Researcher: The target is an AD domain-containing protein from Rhizopus, possibly just one domain of it: MSLDQYSFQDIVSLIGCYTNISTDDDKEYNGYLYTIDPQTSHVVLYDNHHLQVIFHSTIKTIHFDRQRQLDSVELDNAVVKHDTTANLEQTCRELIKYFEMNRIPTEYKEPYIHLLGSARVEPPYVATSVVAENSLVRKRVRDLVMEFYLKKKEK
The starting antibody Fv is: VH: EVQLLESGGGVVQPGGSLRLSCAASGFTIRKVVMNWVRQAPGRGLEWVSAIISVGNYAYYADSVKGRFTISRDNSKNTLYLQMNSLRAEDTAVYYCAKLTGTRDSSGKWKESDYWGQGTLVTVSS VL: DIVMTQSPLSLPVTPGEPASISCRSSQSRVDIDGVNWLDWYLQKPGQSPQLLIYLVSNRASGVPDRFSGSGSGTDFTLKISRVEAEDVGVYYCMQTSQPPLTFGQGTRLEIK

Computed backbone of the complex, before any changes:
């Protein structure tokens, strides 16, 4: 089924379901549905290692397994547990360095990375962990976090 | 037992900004879809925005897209609405609400909605 | 966007008599289980809205059995079998199947 056939209530109910995606180049992706980005319709999966973003336009098929579903707390905890304390601390340090390389004023006050005097990044230090009052600041910080993880994957 | 308490309303000039807060008690906002709904004086209800339970992804009414941002702080059990570039037509009482039902362990739909008391936002020169 | 249209917008009723409120959606949208996400709310004077009926026909907890909902496709009805003074307020239908989530315009029920 295409994503267009899923209502808002379907998407909300399917969060945490184990999901298989086939793309136009016949690659397969498996992981727990973390969300569907409401602006882009890109699908975000957690594959027991990383959050993966699959571009909406590339999706050929998508299948949700309702028999294998984490609730929102279980899903967030699974992401945190996979990143051990050492890995989470290393990710935090690397992300701080990334912000500093981009010349963004950064202050770490455990467990939060404070930015620009008006934003913070909370554990597990992913794009959806960004908190800011100003929507432009929030978008900029989220974009930097996404860019950080894209560059980290290339290693 | 369940309470939603909005705050942050007030009077602001067109083009200004306000941030609304909604403190929740008696349930965990992390586990549910949270909403903002507004009501202009003497008018009907208008849904404004929702934030889903994981990933903090949000949906917006067309009338507020690009100007309003919904967010939450799960550690404080608090929902927020950042309102920028305010216009006269944004004048309303703003409610935070949990609107969607959930299934119980037997698969039956059971859940009451929850609404705050509302906070008034007035946009006037 | 799914537009919800209510009729009538004003409904004066003699106590003890029935009332009926219509809600029409501009399009039909059900979830993959065939569930229609159509709810009814009552806003009593000076109060926040409260849920009356969810998923077309299910009464919310504490709602008297004189309230009933029905409908399918794009046409939905809220009925009150015998109106009481406490039923005064504005009734809204709402769809939650697709963002933007939308309310009807409201029906103001008053005692004659």
């Amino acid at each position: 089924m295409s994503l267009d056939q899923y209502s808002f209530q379907d998407i909300v109910s399917l969060i945490g379901c184990y999901t298989n995606i086939s793309t136009d180049d016949d690659k397969e992706y498996n992981g727990y549905l973390y969300t569907i980005d409401p602006q882009t319709s890109h699908v975000v999966l957690y594959d027991n290692h990383h959050l993966q973003v699959i571009f909406h336009s590339t999706i050929k098929t998508i299948h949700f397994d309702r028999q294998r579903q984490l609730d929102s707390v279980e899903l967030d905890n699974a992401v945190v547990k996979h990143d051990t304390t050492a890995n989470l601390e290393q990710t935090c340090r690397e992300l701080i360095k990334y912000f500093e390389m981009n010349r963004i004023p950064t202050e770490y006050k455990e467990p939060y990375i404070h930015l620009l005097g008006s934003a913070r990044v909370e554990p597990p230090y992913v794009a959806t962990s960004v908190v800011a009052e100003n929507s432009l600041v929030r978008k900029r910080v989220r974009d930097l976090v996404m860019e950080f993880y894209l560059k980290k994957k290339e290693k | 037992e369940v309470q939603l308490l909005e705050s942050g309303g007030g009077v602001v000039q067109p083009g200004g900004s306000l941030r609304l807060s909604c403190a929740a008690s008696g349930f965990t906002i992390r586990k549910v879809v949270m909403n903002w709904v507004r009501q202009a004086p003497g008018r009907g209800l208008e849904w404004v925005s929702a934030i889903i339970s994981v990933g903090n992804y949000a949906y917006y009414a067309d009338s507020v897209k690009g100007r309003f941002t919904i967010s939450r702080d799960n550690s404080k059990n608090t929902l927020y609405l950042q309102m920028n570039s305010l216009r006269a037509e944004d004048t309303a009482v703003y409610y935070c609400a949990k609107l969607t039902g959930t299934r119980d362990s037997s698969g039956k739909w059971k859940e009451s909605d929850y609404w705050g008391q509302g906070t008034l936002v007035t946009v006037s020169s | 966007d799914i537009v919800m249209t209510q009729s009538p917008l004003s409904l004066p009723v003699t106590p003890g008599e029935p009332a009926s409120i219509s809600c029409r959606s501009s399009q039909s949208r059900v979830d993959i289980d065939g569930v229609n996400w159509l709810d009814w709310y009552l806003q009593k004077p000076g109060q926040s809205p409260q849920l009356l009926i969810y998923l077309v026909s299910n009464r919310a907890s504490g709602v008297p059995d004189r309230f009933s909902g029905s409908g399918s496709g794009t046409d939905f009805t809220l009925k009150i079998s015998r109106v009481e003074a406490e039923d005064v307020g504005v009734y809204y239908c709402m769809q939650t199947s697709q963002p933007p989530l939308t309310f009807g315009q409201g029906t103001r029920l008053e005692i004659k």
What is the site like?

Modeller: It is largely helical, with adjoining loops and a short strand, and the starting antibody has no reliable placement on it. All structures and binding changes here come from computation, not measurement. Numbering runs sequentially along each chain.

Researcher: What does heavy-chain R30D + light-chain I32Q do?

Modeller: Neither original residue has a known partner. The variant is predicted to bind more weakly, and with its placement also uncertain, contacts cannot explain why.

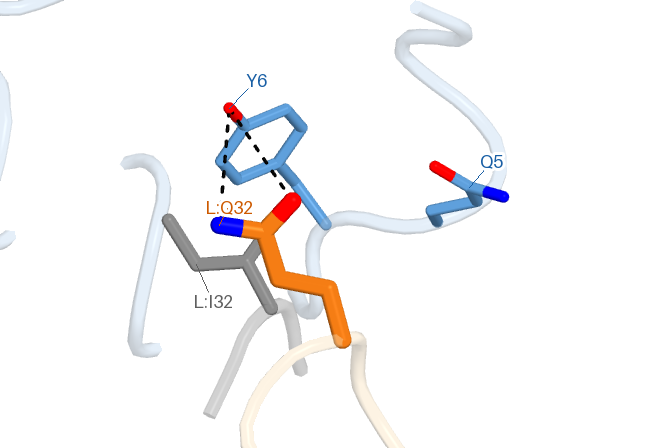
Light-chain I32Q is overlaid near target Gln5 and Tyr6, with the old side chain gray, the new one orange and the target blue. Only one of the repeated predictions is pictured each time, with dashes for its possible hydrogen bonds; a bond that most other predictions lack is treated as absent in the text.

Researcher: And heavy-chain R30F + light-chain I32N?

Modeller: From the same unsettled start, this pair is predicted to diminish binding. No dependable pose emerges, and the mutations' effects cannot be separated.

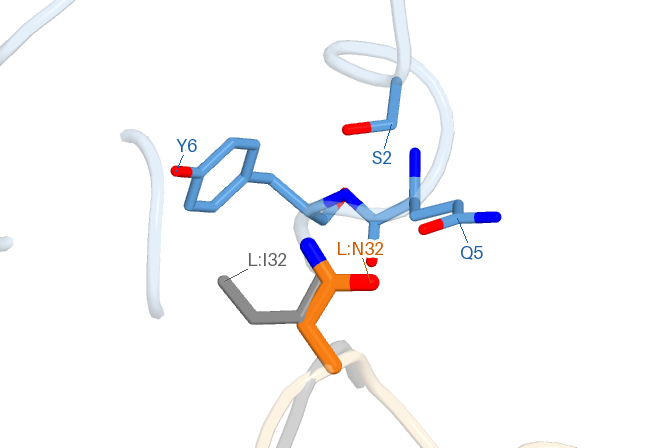
Light-chain I32N is overlaid near target Ser2, Gln5 and Tyr6.

Researcher: What about heavy-chain S53H?

Modeller: This CDR-H2 serine has no assignable contacts. Histidine is predicted to boost binding, giving the best design so far. The antibody now takes a defined position, with the ring against target Val12 and Ser72. The larger side chain probably supplies an anchor that serine cannot.

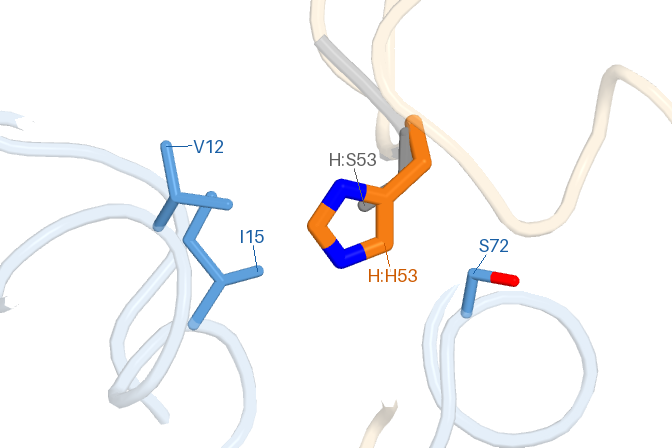
Heavy-chain S53H is overlaid beside target Val12, Ile15 and Ser72.

Researcher: With that histidine in place, how does light-chain P99R fare?

Modeller: The CDR-L3 proline rests against target Phe8. Arginine is predicted to destabilize the complex severely, and the pose becomes uncertain again. A long, charged side chain probably fits poorly by that aromatic ring.

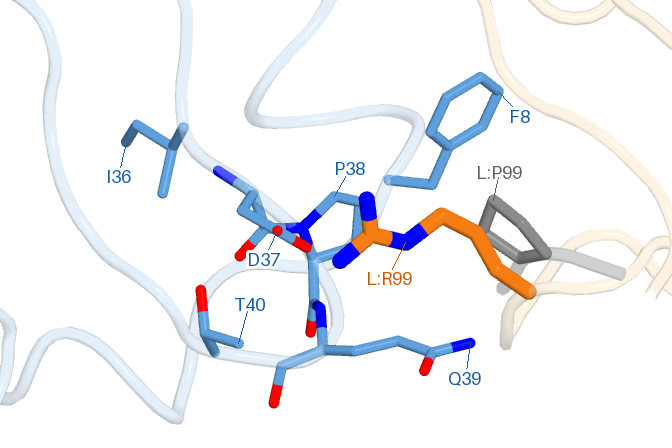
Light-chain P99R is laid onto the earlier pose, near target Phe8 and Ile36 through Thr40.

Researcher: And heavy-chain I52V + Y59H?

Modeller: In CDR-H2, Ile52 grazes target Ile15 and Thr35, while Tyr59 lies against target Phe8 and Pro38. The variant is predicted to bind more weakly. The antibody shifts: Val52 meets target Phe8, but His59 only skims the tyrosine's partners, and heavy-chain His53 and Val54 stop packing against target Ser72. Smaller side chains may fill this surface less well, though either mutation could be responsible.

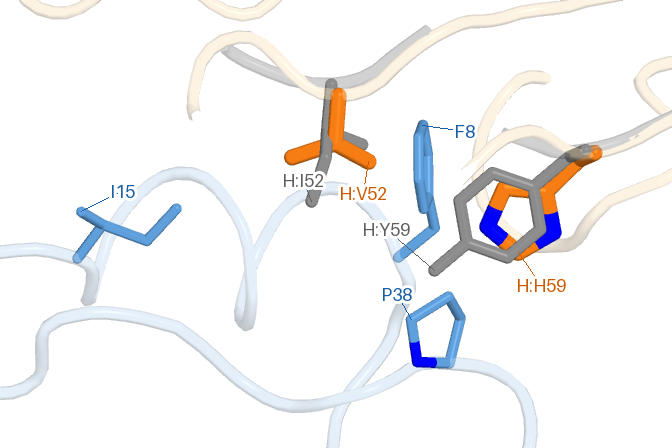
Heavy-chain I52V + Y59H is overlaid by target Phe8, Ile15 and Pro38.

Researcher: What happens with heavy-chain V54I?

Modeller: This CDR-H2 valine nestles among target Ile15, Tyr34, Ser72 and Leu75. Isoleucine is predicted to stabilize the complex and is carried forward. It keeps those neighbours and reaches target Asp76, suggesting the mostly hydrophobic pocket has room for another carbon. Heavy-chain Arg30 also gains contact with Asp76 and a hydrogen bond to the target's Ser72 backbone, while heavy-chain Ile52 meets target Phe8.

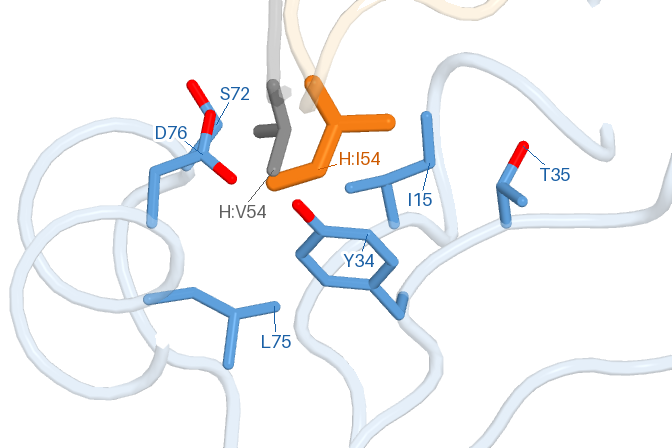
Heavy-chain V54I is shown among target Ile15, Tyr34, Ser72, Leu75 and Asp76.

Researcher: And heavy-chain G55L + Y57S?

Modeller: The Gly55 backbone hydrogen-bonds to target Asp76, and Tyr57 covers target Tyr34, Thr35 and Pro38. Together the mutations are predicted to diminish binding sharply. Leu55 contacts target Tyr34 and Pro124 instead, and Ser57 hydrogen-bonds to target Thr35. The pose moves, costing heavy-chain Arg30 its new contacts and His53 its packing against target Val12. The loop may need glycine's compactness, but neither mutation is isolated.

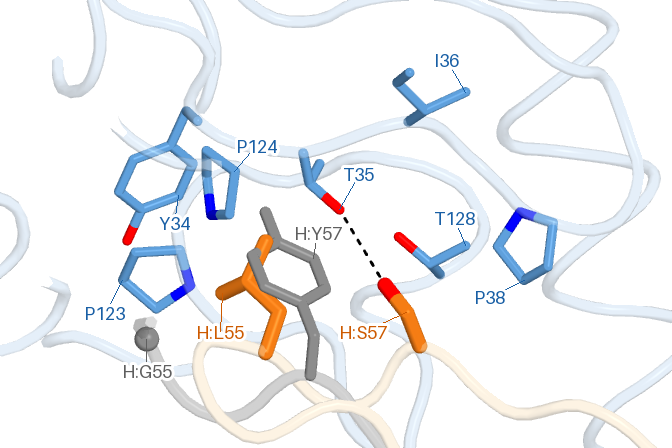
Heavy-chain G55L + Y57S is shown near target Tyr34, Thr35, Pro38 and Pro124.

Researcher: What about heavy-chain T100L, in CDR-H3?

Modeller: The threonine only brushes target Gln9. With leucine, the antibody is predicted to bind more weakly. Leucine presses against target Phe8 and Gln9, but light-chain Thr96 loses its backbone hydrogen bond to Gln9, and heavy-chain Arg103 approaches the similarly charged target Arg66. Those costs may outweigh the added packing.

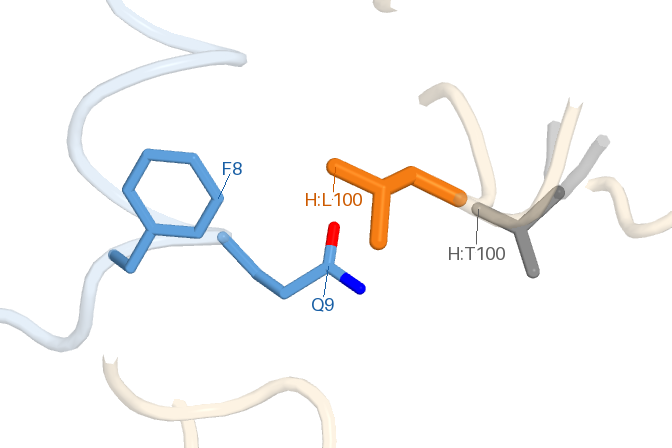
Heavy-chain T100L is shown beside target Phe8 and Gln9.

Researcher: And light-chain I32Y?

Modeller: This CDR-L1 isoleucine touches target Tyr6 and Asp10, and its backbone hydrogen-bonds to Asp10. Tyrosine is predicted to destabilize the complex. The hydrogen bond and Tyr6 contact survive, but the ring trades packing against Asp10 for target Met1, perhaps a less steady partner at the chain's end.

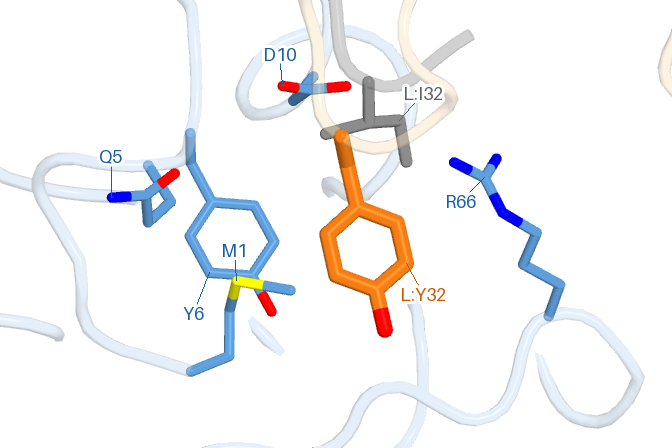
Light-chain I32Y is shown near target Met1, Tyr6 and Asp10.

Researcher: How about heavy-chain Y57T + light-chain S97V?

Modeller: Tyr57 lies across target Tyr34, Thr35 and Pro38, while Ser97, in CDR-L3, shares a backbone-to-backbone hydrogen bond with target Phe8. The variant is predicted to bind more tightly and becomes the best design so far. Thr57 hydrogen-bonds to target Thr35 while still touching Pro38, and Val97 keeps the backbone bond. Heavy-chain His53 gains a hydrogen bond to the target's Val12 backbone, though light-chain Ile32 leaves target Tyr6. Threonine's hydroxyl and methyl may suit this mixed surface, but the credit could belong to either mutation.

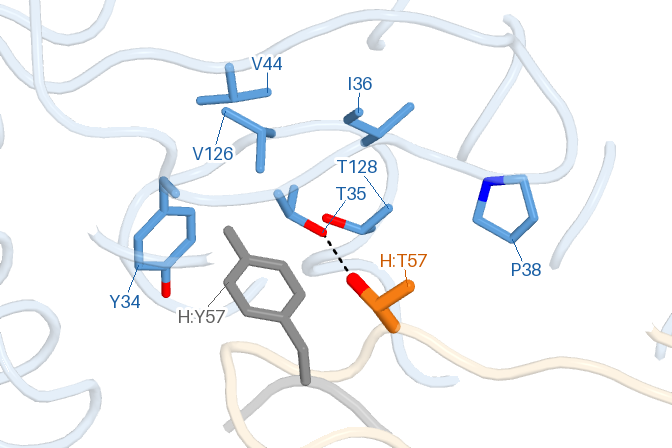
Heavy-chain Y57T is shown by target Tyr34, Thr35, Ile36 and Pro38.

Researcher: What does light-chain L101F do?

Modeller: This CDR-L3 leucine sits against target Phe8. Phenylalanine is predicted to leave binding essentially unchanged, so leucine stays. The Phe8 contact persists, and heavy-chain Val33 and light-chain Gln98 gain contacts there, but heavy-chain His53 loses hydrogen bonds to target Val12 and Ser72. Gains and losses seem to cancel.

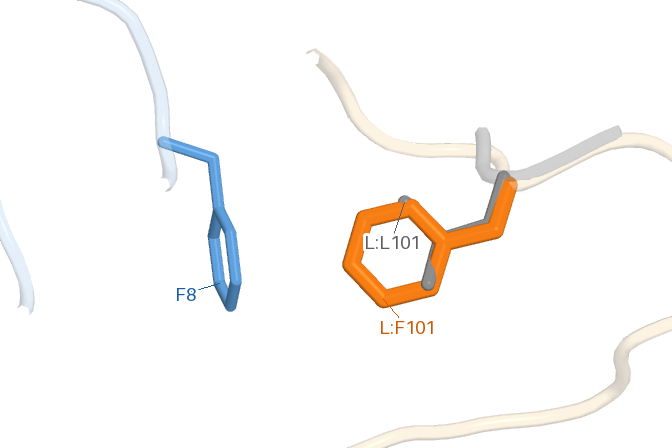
Light-chain L101F is shown beside target Phe8.

Researcher: And light-chain Q98K?

Modeller: The CDR-L3 glutamine makes only glancing contact with target Phe8. Lysine is predicted to diminish binding. It finds no lasting partner, and the hydrogen bond from heavy-chain His53 to target Val12 disappears. That distant loss hints at a subtle change in seating.

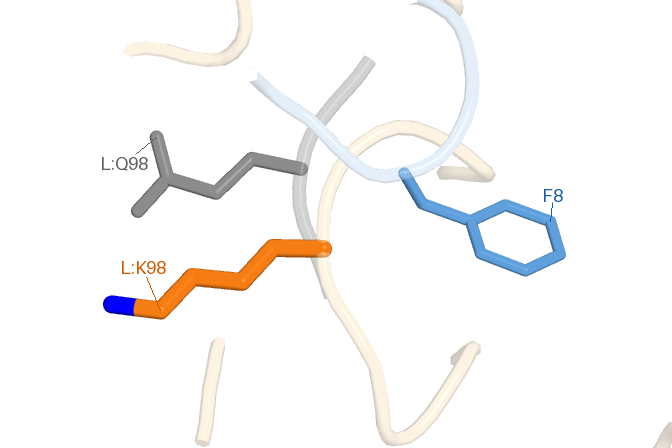
Light-chain Q98K is shown near target Phe8.

Researcher: What about light-chain Q98K + P99A?

Modeller: Gln98 skims target Phe8, and Pro99 leans on it. This variant is predicted to bind about as tightly as the best design so far, which stays. Ala99 keeps the contact, and Lys98 grazes target Ser7 and Phe8. Heavy-chain His53 exchanges its hydrogen bond to target Val12 for one to Ser72, and CDR-H3 gains contacts with target Phe8 and Gln9. Alanine apparently offsets the lysine's cost, perhaps by loosening the loop.

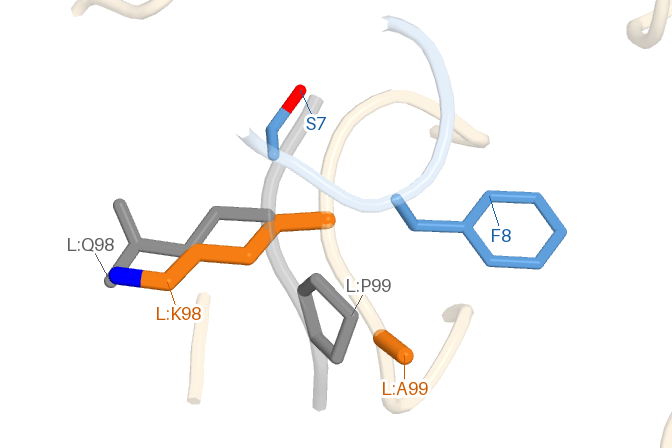
Light-chain Q98K + P99A is shown by target Ser7 and Phe8.

Researcher: And light-chain D31E?

Modeller: This CDR-L1 aspartate sits near target Asp10, another negative charge. Glutamate is predicted to destabilize the complex greatly. It makes no persistent contact, light-chain Ile32 loses its hold on target Asp10, and light-chain Thr96 loses its backbone bond to target Gln9. Aspartate may help shape the loop in a way the longer side chain cannot.

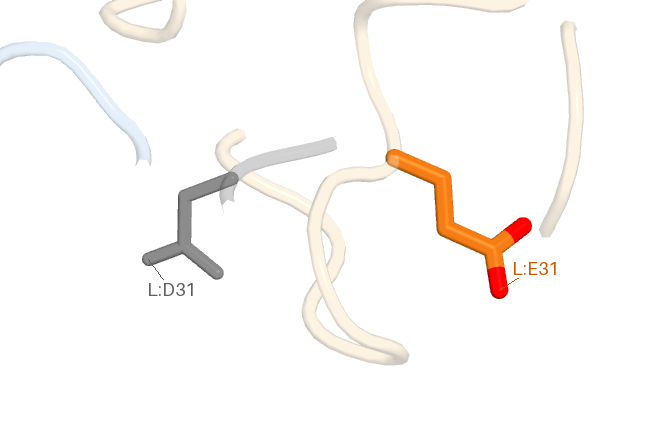
Light-chain D31E is overlaid, with no target residue close enough to draw.

Researcher: Which design is best overall?

Modeller: The one with heavy-chain S53H + V54I + Y57T and light-chain S97V. It has a confidently modelled interface and is predicted to bind far more tightly than the start: VH: EVQLLESGGGVVQPGGSLRLSCAASGFTIRKVVMNWVRQAPGRGLEWVSAIIHIGNTAYYADSVKGRFTISRDNSKNTLYLQMNSLRAEDTAVYYCAKLTGTRDSSGKWKESDYWGQGTLVTVSS VL: DIVMTQSPLSLPVTPGEPASISCRSSQSRVDIDGVNWLDWYLQKPGQSPQLLIYLVSNRASGVPDRFSGSGSGTDFTLKISRVEAEDVGVYYCMQTVQPPLTFGQGTRLEIK

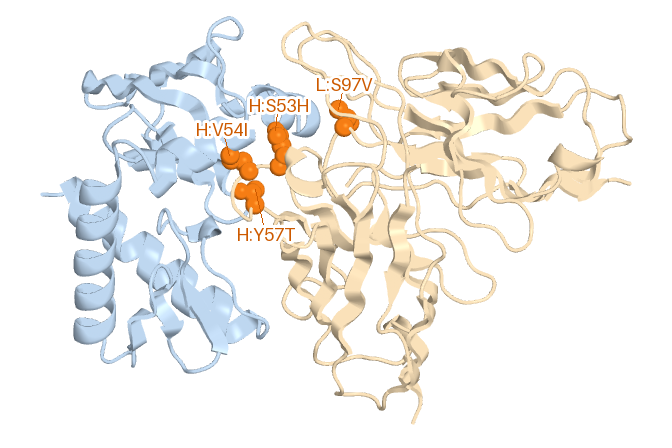
The final complex shows the target in pale blue, the antibody in pale orange and the mutated side chains as orange spheres.

Researcher: What does this target want from a binder?

Modeller: In the heavy chain, the predictions favor histidine at 53 against target Val12, Ile15 and Ser72, and hydrophobic isoleucine at 54 by target Tyr34 and Leu75. Alongside them, Arg30 forms a salt bridge with target Asp76, and small, polar Thr57, favored together with light-chain Val97, bonds to target Thr35.

They also favor surrounding target Phe8 with nonpolar or aromatic side chains: heavy-chain Ile52 and Tyr59, and light-chain Pro99 and Leu101. Light-chain Thr96, Val97 and Ile32 supply backbone hydrogen bonds to target Gln9, Phe8 and Asp10, respectively. Light-chain Asp33 pairs with target Arg66, and the heavy-chain framework meets target Ala132, Glu133, Ser135 and Arg138, though no variant probes these contacts directly.

The predictions disfavor light-chain Arg99, Glu31, Tyr32 and Lys98 on its own, as well as heavy-chain Leu100 and the heavy-chain pairs Leu55 with Ser57 and Val52 with His59. Added bulk looks useful where it fills space without costing the surrounding hydrogen bonds.